Q: The target is a PRC-barrel domain-containing protein from Acidobacteriota: MELLFGSHVRSGGRRLGYLAGVEVDGVSRRVTKIVFSQDGKLGSQAHTQSLEAVRVERGTLVLGDAPAPSSASAAAEPILLSRSVRVVRQGKHAGRVAGVVVGELGAIEAAVGRQHWWSGRYRVPAAALDLSHPGEIRTGAVTSRAV

The starting nanobody, numbered sequentially along its chain, is: EVQLLESGGGLVQAGDSLRLSCAASGRTSSIYTMGWFRQAPGKEREFVAAIIWIGGDTYYADSVKGRFTISRDNAKNTVYLQMNSLKPEDTAIYYCAAQSEDRAGRISLPKSYPYWGQGTQVTVSS

Predicted starting complex, target first:
Amino acid sequence: MELLFGSHVRSGGRRLGYLAGVEVDGVSRRVTKIVFSQDGKLGSQAHTQSLEAVRVERGTLVLGDAPAPSSASAAAEPILLSRSVRVVRQGKHAGRVAGVVVGELGAIEAAVGRQHWWSGRYRVPAAALDLSHPGEIRTGAVTSRAV
Amino acid sequence: EVQLLESGGGLVQAGDSLRLSCAASGRTSSIYTMGWFRQAPGKEREFVAAIIWIGGDTYYADSVKGRFTISRDNAKNTVYLQMNSLKPEDTAIYYCAAQSEDRAGRISLPKSYPYWGQGTQVTVSS
């Protein structure tokens, strides 16, 4: 499913705010949590929810009943992805992270990038992602069309 | 833009407890993670513990699990490291570190932390 920053977050028909970020385990490369807030910004007013409790319906994140906690990795190494994270493509600034595409059990299938707020989104496949650099995702690959 | 000040270090005997504090000042609203690292003489700086500001999740190095507890006081922008059952092997300079939301990387890697305190010495005698 596609988790786009700024998407609406709802529970039981009530609006809770907007998706502000995702937490990724840097070892397993799995999204573990979403981060959301009323204004869609990070900060002390933001909330977290386990990805296991999240469904996507027509671009809206719907929070369900919290499942039993998944086993936390013993080497869990959280990384925050948000609009504050740059995309660097072949050594050049290529915009900022706009979201992630997740598959089974939160596995990252792609990062979603955007050069400017008015431009189209693009996808960087998981096989081409380098998440080891603070504040940026790096890739050497030519990006695939996202949407 | 974030300044970190550690306190609470000292000389203690094996088995004793000690509590370190780290006060954050400056642009504290941008803090995402606060953590503790330590460096013994002749060794690389190593991860000890971290707390994620949003949600309050805590993480520990295997060598300190069950003995050390990281906690925070949101009102004071302060993080604590409660160190129980101290061993001579815990002797090191302890550093407070912080990640901002725009540079959050892996919590166990020193290079993921743009902000550092000056360190506080902890010495555990046998």
């Amino acid at each position: 499913m596609e988790l786009l920053f700024g998407s609406h977050v709802r529970s039981g028909g009530r609006r809770l705010g907007y998706l502000a970020g995702v937490e990724v385990d840097g070892v397993s490369r799995r999204v573990t949590k979403i981060v959301f807030s009323q204004d869609g910004k990070l900060g002390s007013q933001a909330h977290t929810q386990s990805l296991e409790a999240v469904r996507v319906e027509r671009g809206t994140l719907v929070l369900g009943d919290a499942p039993a906690p998944s086993s936390a990795s013993a080497a869990a190494e959280p990384i925050l992805l948000s609009r504050s994270v740059r995309v660097v493509r072949q050594g050049k600034h290529a915009g900022r992270v706009a979201g992630v595409v997740v598959g089974e059990l939160g596995a990252i299938e792609a990062a979603v990038g955007r050069q400017h707020w008015w431009s189209g989104r693009y996808r960087v496949p998981a096989a081409a992602l380098d998440l080891s650099h603070p504040g940026e995702i790096r890739t050497g690959a030519v990006t695939s069309r996202a949407v | 833009e974030v300044q970190l000040l550690e306190s609470g270090g000292g000389l203690v005997q094996a088995g004793d407890s000690l509590r370190l504090s780290c006060a954050a000042s400056g642009r504290t609203s941008s803090i995402y993670t606060m953590g503790w690292f330590r460096q013994a003489p002749g060794k690389e700086r190593e991860f000890v513990a971290a707390i994620i500001w949003i949600g309050g999740d805590t993480y520990y190095a295997d060598s300190v699990k069950g003995r050390f507890t990281i906690s925070r006081d949101n009102a004071k922008n302060t993080v604590y490291l409660q160190m129980n059952s101290l061993k001579p092997e815990d002797t090191a300079i302890y550093y407070c570190a912080a990640q901002s939301e725009d540079r959050a990387g892996r919590i166990s890697l020193p290079k993921s932390y743009p902000y550092w305190g000056q360190g506080t010495q902890v010495t555990v005698s046998s």

A: All structures and binding outcomes discussed here are computed, not measured.

Q: What does Y32M/I54L/Y59S do to the nanobody?

A: It is a large predicted loss. In the parent sequence, Tyr32 in CDR1 hydrogen-bonds to the target's Glu23 and rests against its Leu80. In CDR2, Ile54 meets the target's Val35, Gly43 and Ala46, and Tyr59 its Ala76 and Pro78. The mutant removes both rings and cannot be placed reliably on the target.

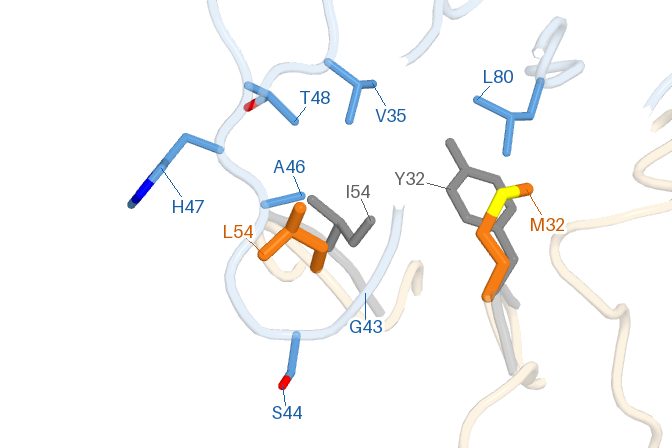
I54L and Y32M overlaid on the parent's pose near target Val35, Ala46 and Leu80, with old side chains gray, new ones orange and target residues blue. Here and below, any dashes link polar atoms that lie close in one sampled model; the description keeps to bonds found in a majority of the models.

Q: How does Y59W/K111I fare?

A: The modelled interaction gets much weaker, with no dependable pose. Tryptophan may be too bulky for Tyr59's place against the target's Pro78, but the mutant also removes the charge of Lys111 in CDR3, which grazes the target's Pro134.

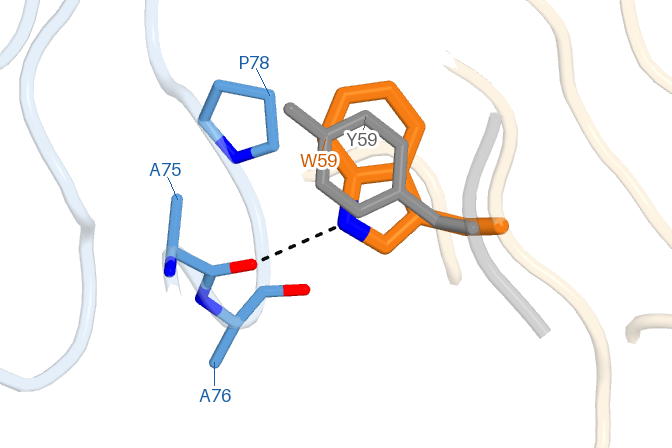
Y59W beside target Ala75, Ala76 and Pro78.

Q: And I54N/Y59S/R103L?

A: This is expected to hurt badly. Asparagine brings a polar amide to Ile54's nonpolar patch, and serine lacks Tyr59's broad packing face. Arg103 in CDR3 only skims the target's Pro134 and Gly135. Lost CDR2 packing is a plausible cause, though the mutant's placement is uncertain.

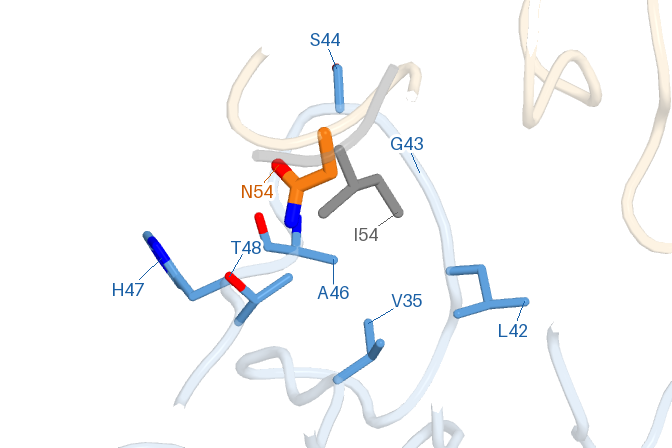
I54N overlaid on the parent's pose near target Val35, Leu42 and Ala46.

Q: What about I107L/K111R, both in CDR3?

A: It is a far poorer predicted binder. Ile107 lies against the target's Pro78 and makes a backbone hydrogen bond to its Glu77, while Lys111 is peripheral. Both edits are chemically mild, and the old contacts do not explain why no convincing pose emerges.

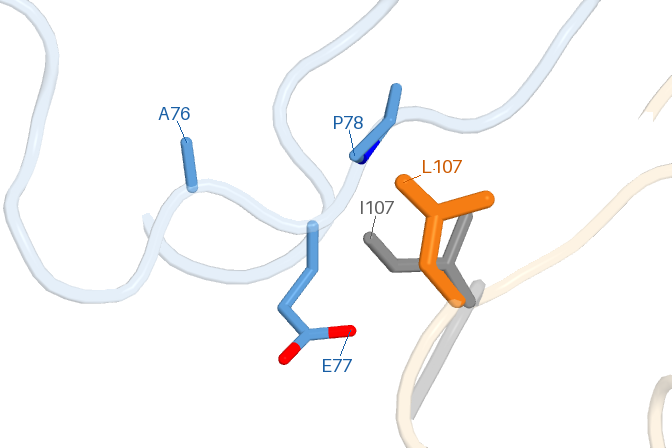
I107L overlaid on the parent's pose near target Ala76, Glu77 and Pro78.

Q: What comes of Y32F/A104V?

A: A large predicted loss, with the binding mode unresolved. Phenylalanine keeps Tyr32's ring but lacks the hydroxyl, the natural partner for the target's Glu23. Valine could also crowd CDR3, where Ala104 sits close to the target's Ile79, Leu80 and Gly135. Either might be responsible.

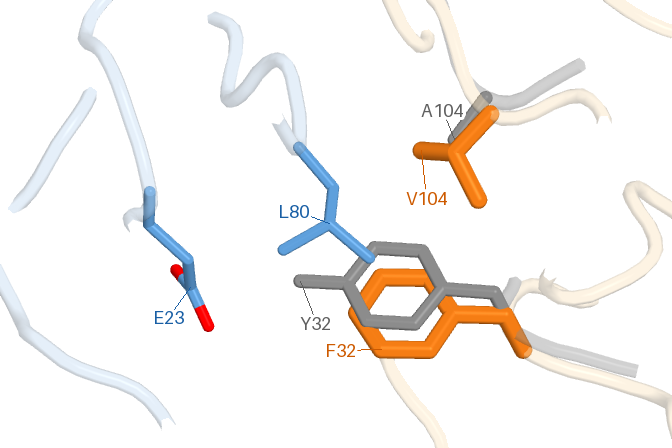
A104V and Y32F with target Glu23 and Leu80.

Q: How about Y59M/S108Y?

A: The pair is predicted to weaken binding sharply and yields no trustworthy pose. Ser108 in CDR3 hydrogen-bonds to the target's Glu77 through both backbone and side chain, a close arrangement that tyrosine probably cannot copy. Methionine also replaces Tyr59's flat ring with a flexible chain.

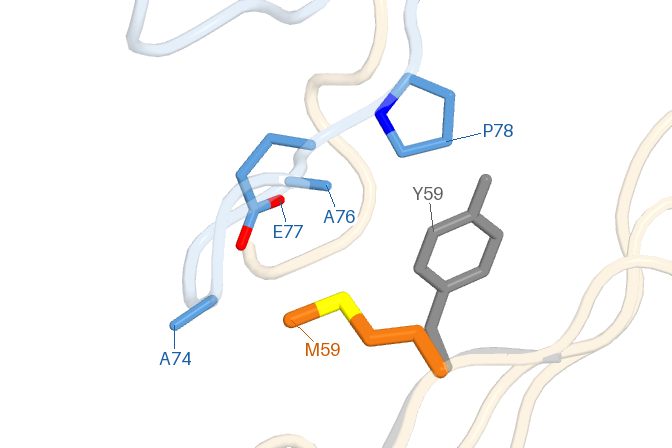
Y59M overlaid on the parent's pose near target Ala76, Glu77 and Pro78.

Q: What happens with I54F/Y59V/D102E?

A: The modelled interaction gets far weaker. Phenylalanine enlarges Ile54, valine shortens Tyr59's reach toward the target's Pro78, and glutamate lengthens Asp102, a CDR3 residue that brushes the target's Ser84 and Gly135. Without a reliable pose, these effects cannot be separated.

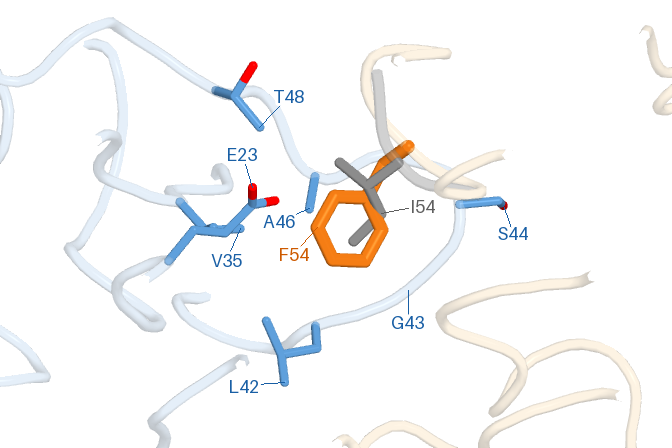
I54F among target Val35, Leu42, Ala46 and Thr48.

Q: And Y59L/G105M?

A: This is expected to hurt greatly, and no clear pose results. Leucine is hydrophobic but cannot lie against a proline as Tyr59's ring can. Gly105 in CDR3 passes near the target's Pro78, Ile79 and Pro134, where a long side chain may not fit.

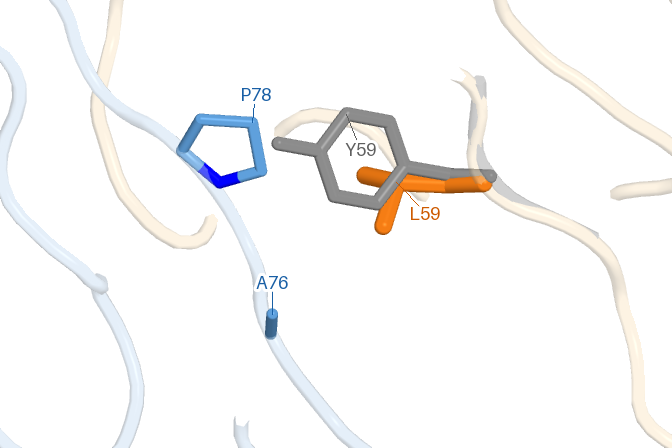
Y59L overlaid on the parent's pose near target Ala76 and Pro78.

Q: What does E101P/K111R do?

A: It is a large predicted gain and becomes the parent sequence. In CDR3, Glu101 lies against the target's Leu42, whereas Pro101 contacts both Leu42 and Leu80, putting a nonpolar ring in place of a charge. Arg111 packs against the target's Pro134 and hydrogen-bonds to its Ser132 backbone, improving on lysine's glancing contact. Both may contribute, though K111R is not enough when paired with I107L.

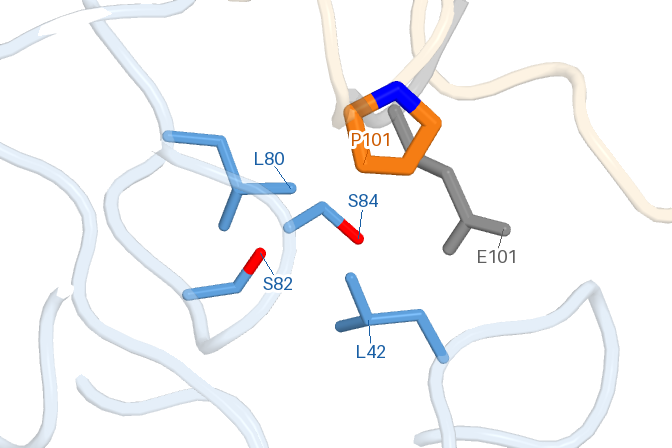
E101P with target Leu42, Leu80, Ser82 and Ser84.

Q: From that parent, what about I52T/D102S/R111K?

A: It is a much poorer predicted binder. Lys111 still meets the target's Pro134 but loses the bond to Ser132. Thr52 in CDR2 gives up Ile52's light touch on the target's Pro78, and Ser102 gives up aspartate's on Arg86. The backbone bonds from the binder's Ile107 and Ser108 to Glu77 also vanish, suggesting that CDR3 shifts.

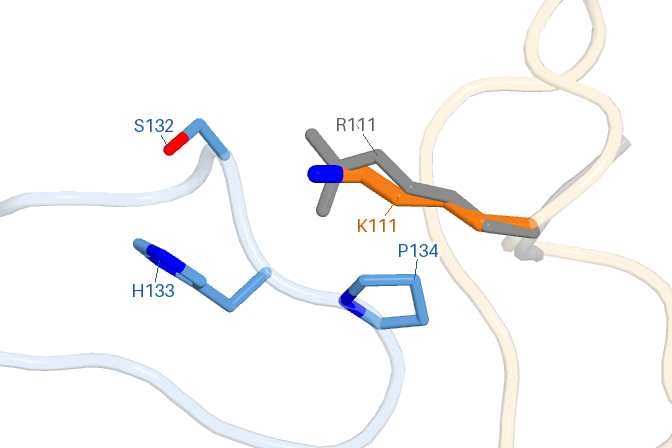
R111K beside target Ser132, His133 and Pro134.

Q: How does D102S/L109D/P110E compare?

A: It is a predicted gain, and all three CDR3 edits are carried forward. Ser102 stays near the target's Ser84 and Gly135, Asp109 now grazes its Ser132 and Pro134, and position 110 remains without a lasting contact. The binder's Ile52 settles against the target's Pro78, so the benefit may be indirect. D102S alone therefore seems unlikely to explain the previous mutant's loss.

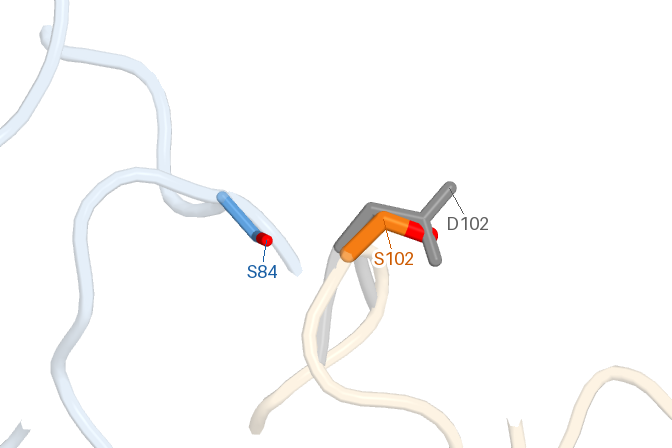
D102S beside target Ser84.

Q: What about Y32R/I54L/R106Y?

A: These are predicted to weaken binding greatly, leaving the pose uncertain. In the parent, Arg106 in CDR3 hydrogen-bonds to the target's Gly26 backbone and lies along its Glu77 and Ile79; tyrosine removes a positive charge beside that acid. Arg32 could in principle pair with the target's Glu23 but sacrifices the ring against Leu80, and leucine reshapes Ile54's packing.

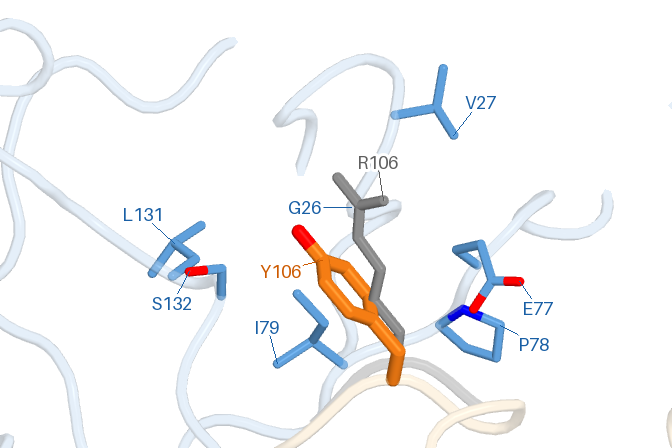
R106Y near target Gly26, Glu77 and Ile79.

Q: And Y59L/A104E/I107H?

A: The modelled interaction gets much weaker, with no settled pose. Ala104 in this parent touches the target's Leu80 and shares a backbone hydrogen bond with its Gly135, probably a poor place for a long, charged side chain. The mutant also removes Tyr59's ring and makes Ile107 more polar, both beside the target's Pro78.

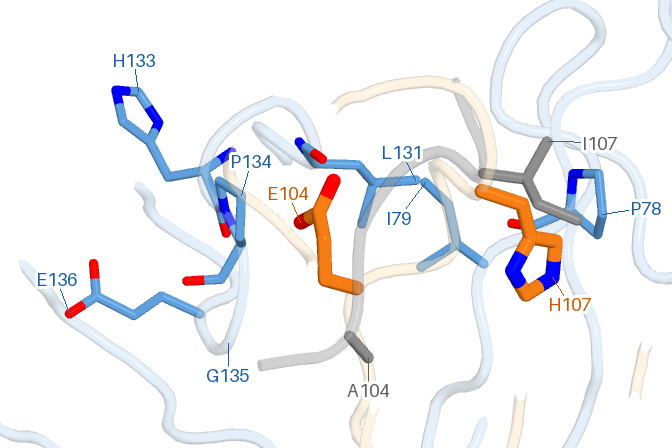
A104E and I107H overlaid on the parent's pose near target Pro78, Ile79, Pro134 and Gly135.

Q: What does D57K/I107L/D109A give?

A: A large predicted loss. Asp57 in CDR2 forms a salt bridge with the target's Lys33, so lysine would turn attraction into repulsion. That is a likely cause, but the mutant has no reliable pose, and it also alters Ile107 beside the target's Glu77 and Asp109 near its Pro134.

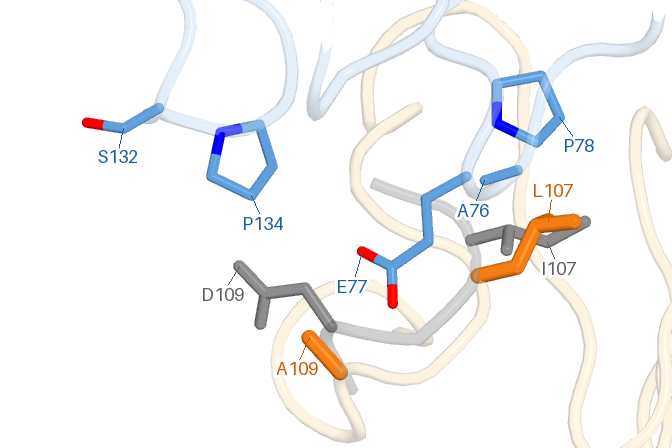
I107L and D109A near target Glu77, Pro78, Ser132 and Pro134.

Q: How does T33A/W53Q/I107L fare?

A: It is expected to help and becomes the parent sequence. Positions 33 in CDR1 and 53 in CDR2 make no lasting target contact before or after. Leu107 keeps the backbone bond and packing with the target's Glu77 but leaves Pro78. The binder's Tyr59 gains packing on Glu77, while Arg106 loses it and Tyr32 loses its packing on Glu23. These trades do not clearly explain the gain, and I107L also appears in two losing mutants, so its value may depend on context.

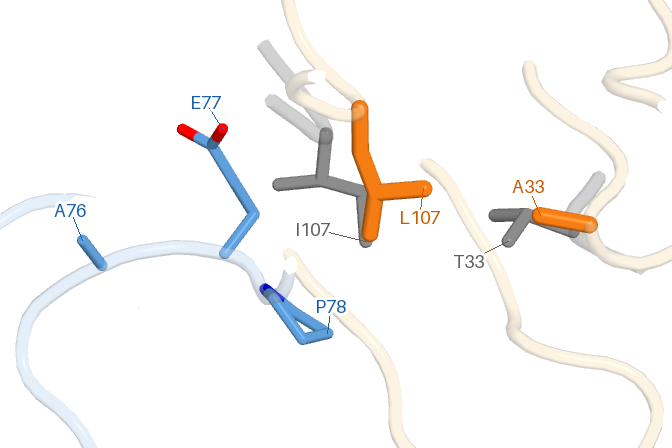
I107L and T33A with target Ala76, Glu77 and Pro78.

Q: What about Y59S/G105V/L107I?

A: It is a far poorer predicted binder. Ser59 hydrogen-bonds to the target's Ala76 backbone but loses the ring's packing on Glu77 and Pro78. Val105 presses against the target's His133 and Pro134, and Ile107 moves its backbone bond from Glu77 to Pro78. Three other binder contacts go: Pro101 with Leu80, Ala104 with Gly135, and Ser112 with Pro134. The new contacts seem to come at the price of displacing CDR3.

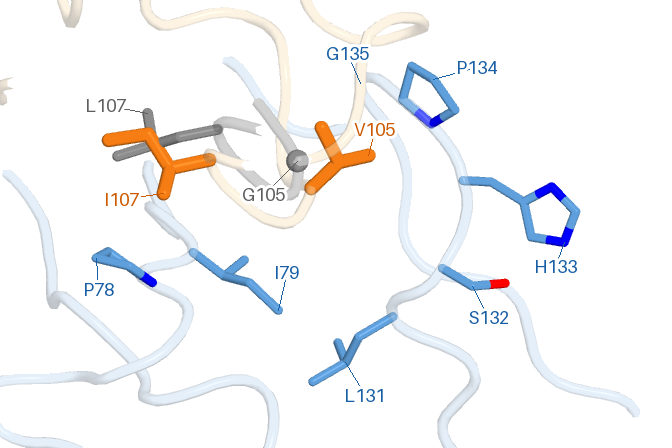
G105V and L107I near target Pro78, Ile79, His133 and Pro134.

Q: And I54F/Y59F?

A: Predicted binding is essentially unchanged, so the parent sequence stays. Phe54 keeps the target's Ala46 and Thr48 and trades His47 for Val35 and Leu42. Phe59 covers the target's Glu77 and Pro78 as tyrosine does, suggesting that the ring matters more than the hydroxyl. It also hints that I54F is not the main problem in I54F/Y59V/D102E.

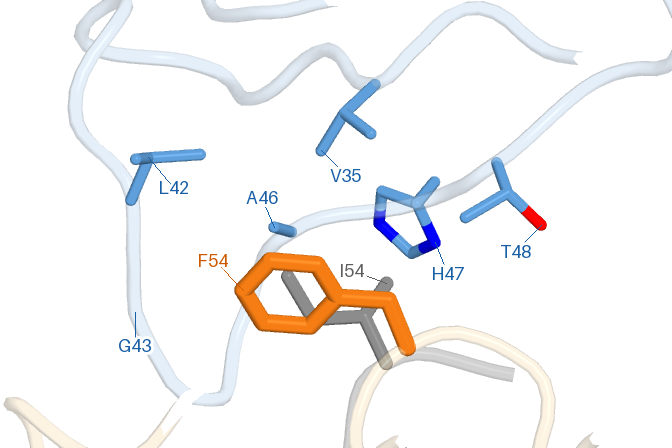
I54F among target Val35, Leu42, Ala46, His47 and Thr48.

Q: Which design comes out best overall?

A: The one carrying T33A/W53Q/E101P/D102S/I107L/L109D/P110E/K111R, a far better predicted binder than the start, with a confidently modelled interface. Its sequence is: EVQLLESGGGLVQAGDSLRLSCAASGRTSSIYAMGWFRQAPGKEREFVAAIIQIGGDTYYADSVKGRFTISRDNAKNTVYLQMNSLKPEDTAIYYCAAQSPSRAGRLSDERSYPYWGQGTQVTVSS

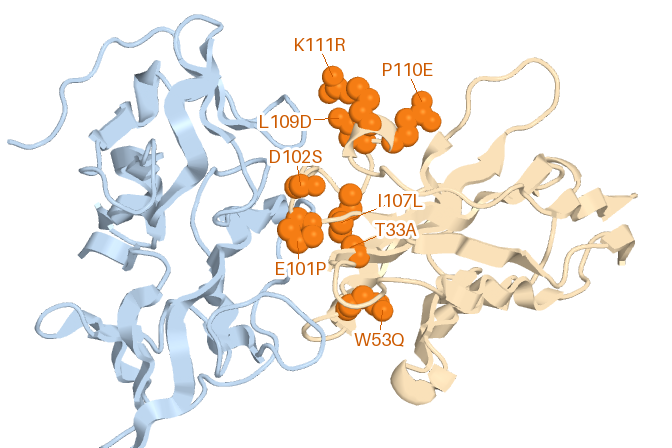
The final complex, with the target pale blue, the binder pale orange and side chains that differ from the start as orange spheres.

Q: What does this target want from a binder?

A: The predictions favor nonpolar packing bordered by specific polar bonds. In CDR1, they favor Tyr32, bonded to the target's Glu23 and resting on its Leu80. In CDR2, they favor Ile52 and a tyrosine or phenylalanine at 59 against the target's Pro78, isoleucine or phenylalanine at 54 by its Ala46 and Thr48, and Asp57 opposite its Lys33, even though the like-charged Glu23 is close.

In CDR3, they favor Pro101 on the target's Leu42 and Leu80, and small residues at 104 and 105, which may let the backbone reach its Gly135. The target's Glu77 is held by a salt bridge from Arg106, a backbone bond from Leu107 and a hydrogen bond from Ser108. Arg111 bonds to the target's Ser132 backbone and, with Ser112, covers its Pro134.

The predictions disfavor replacing Tyr32 or Arg106, reversing the charge at 57, putting tryptophan or a nonaromatic residue at 59, and adding bulk at 104, 105 or 108. Every mutant combines edits, so these single-position preferences remain inferences.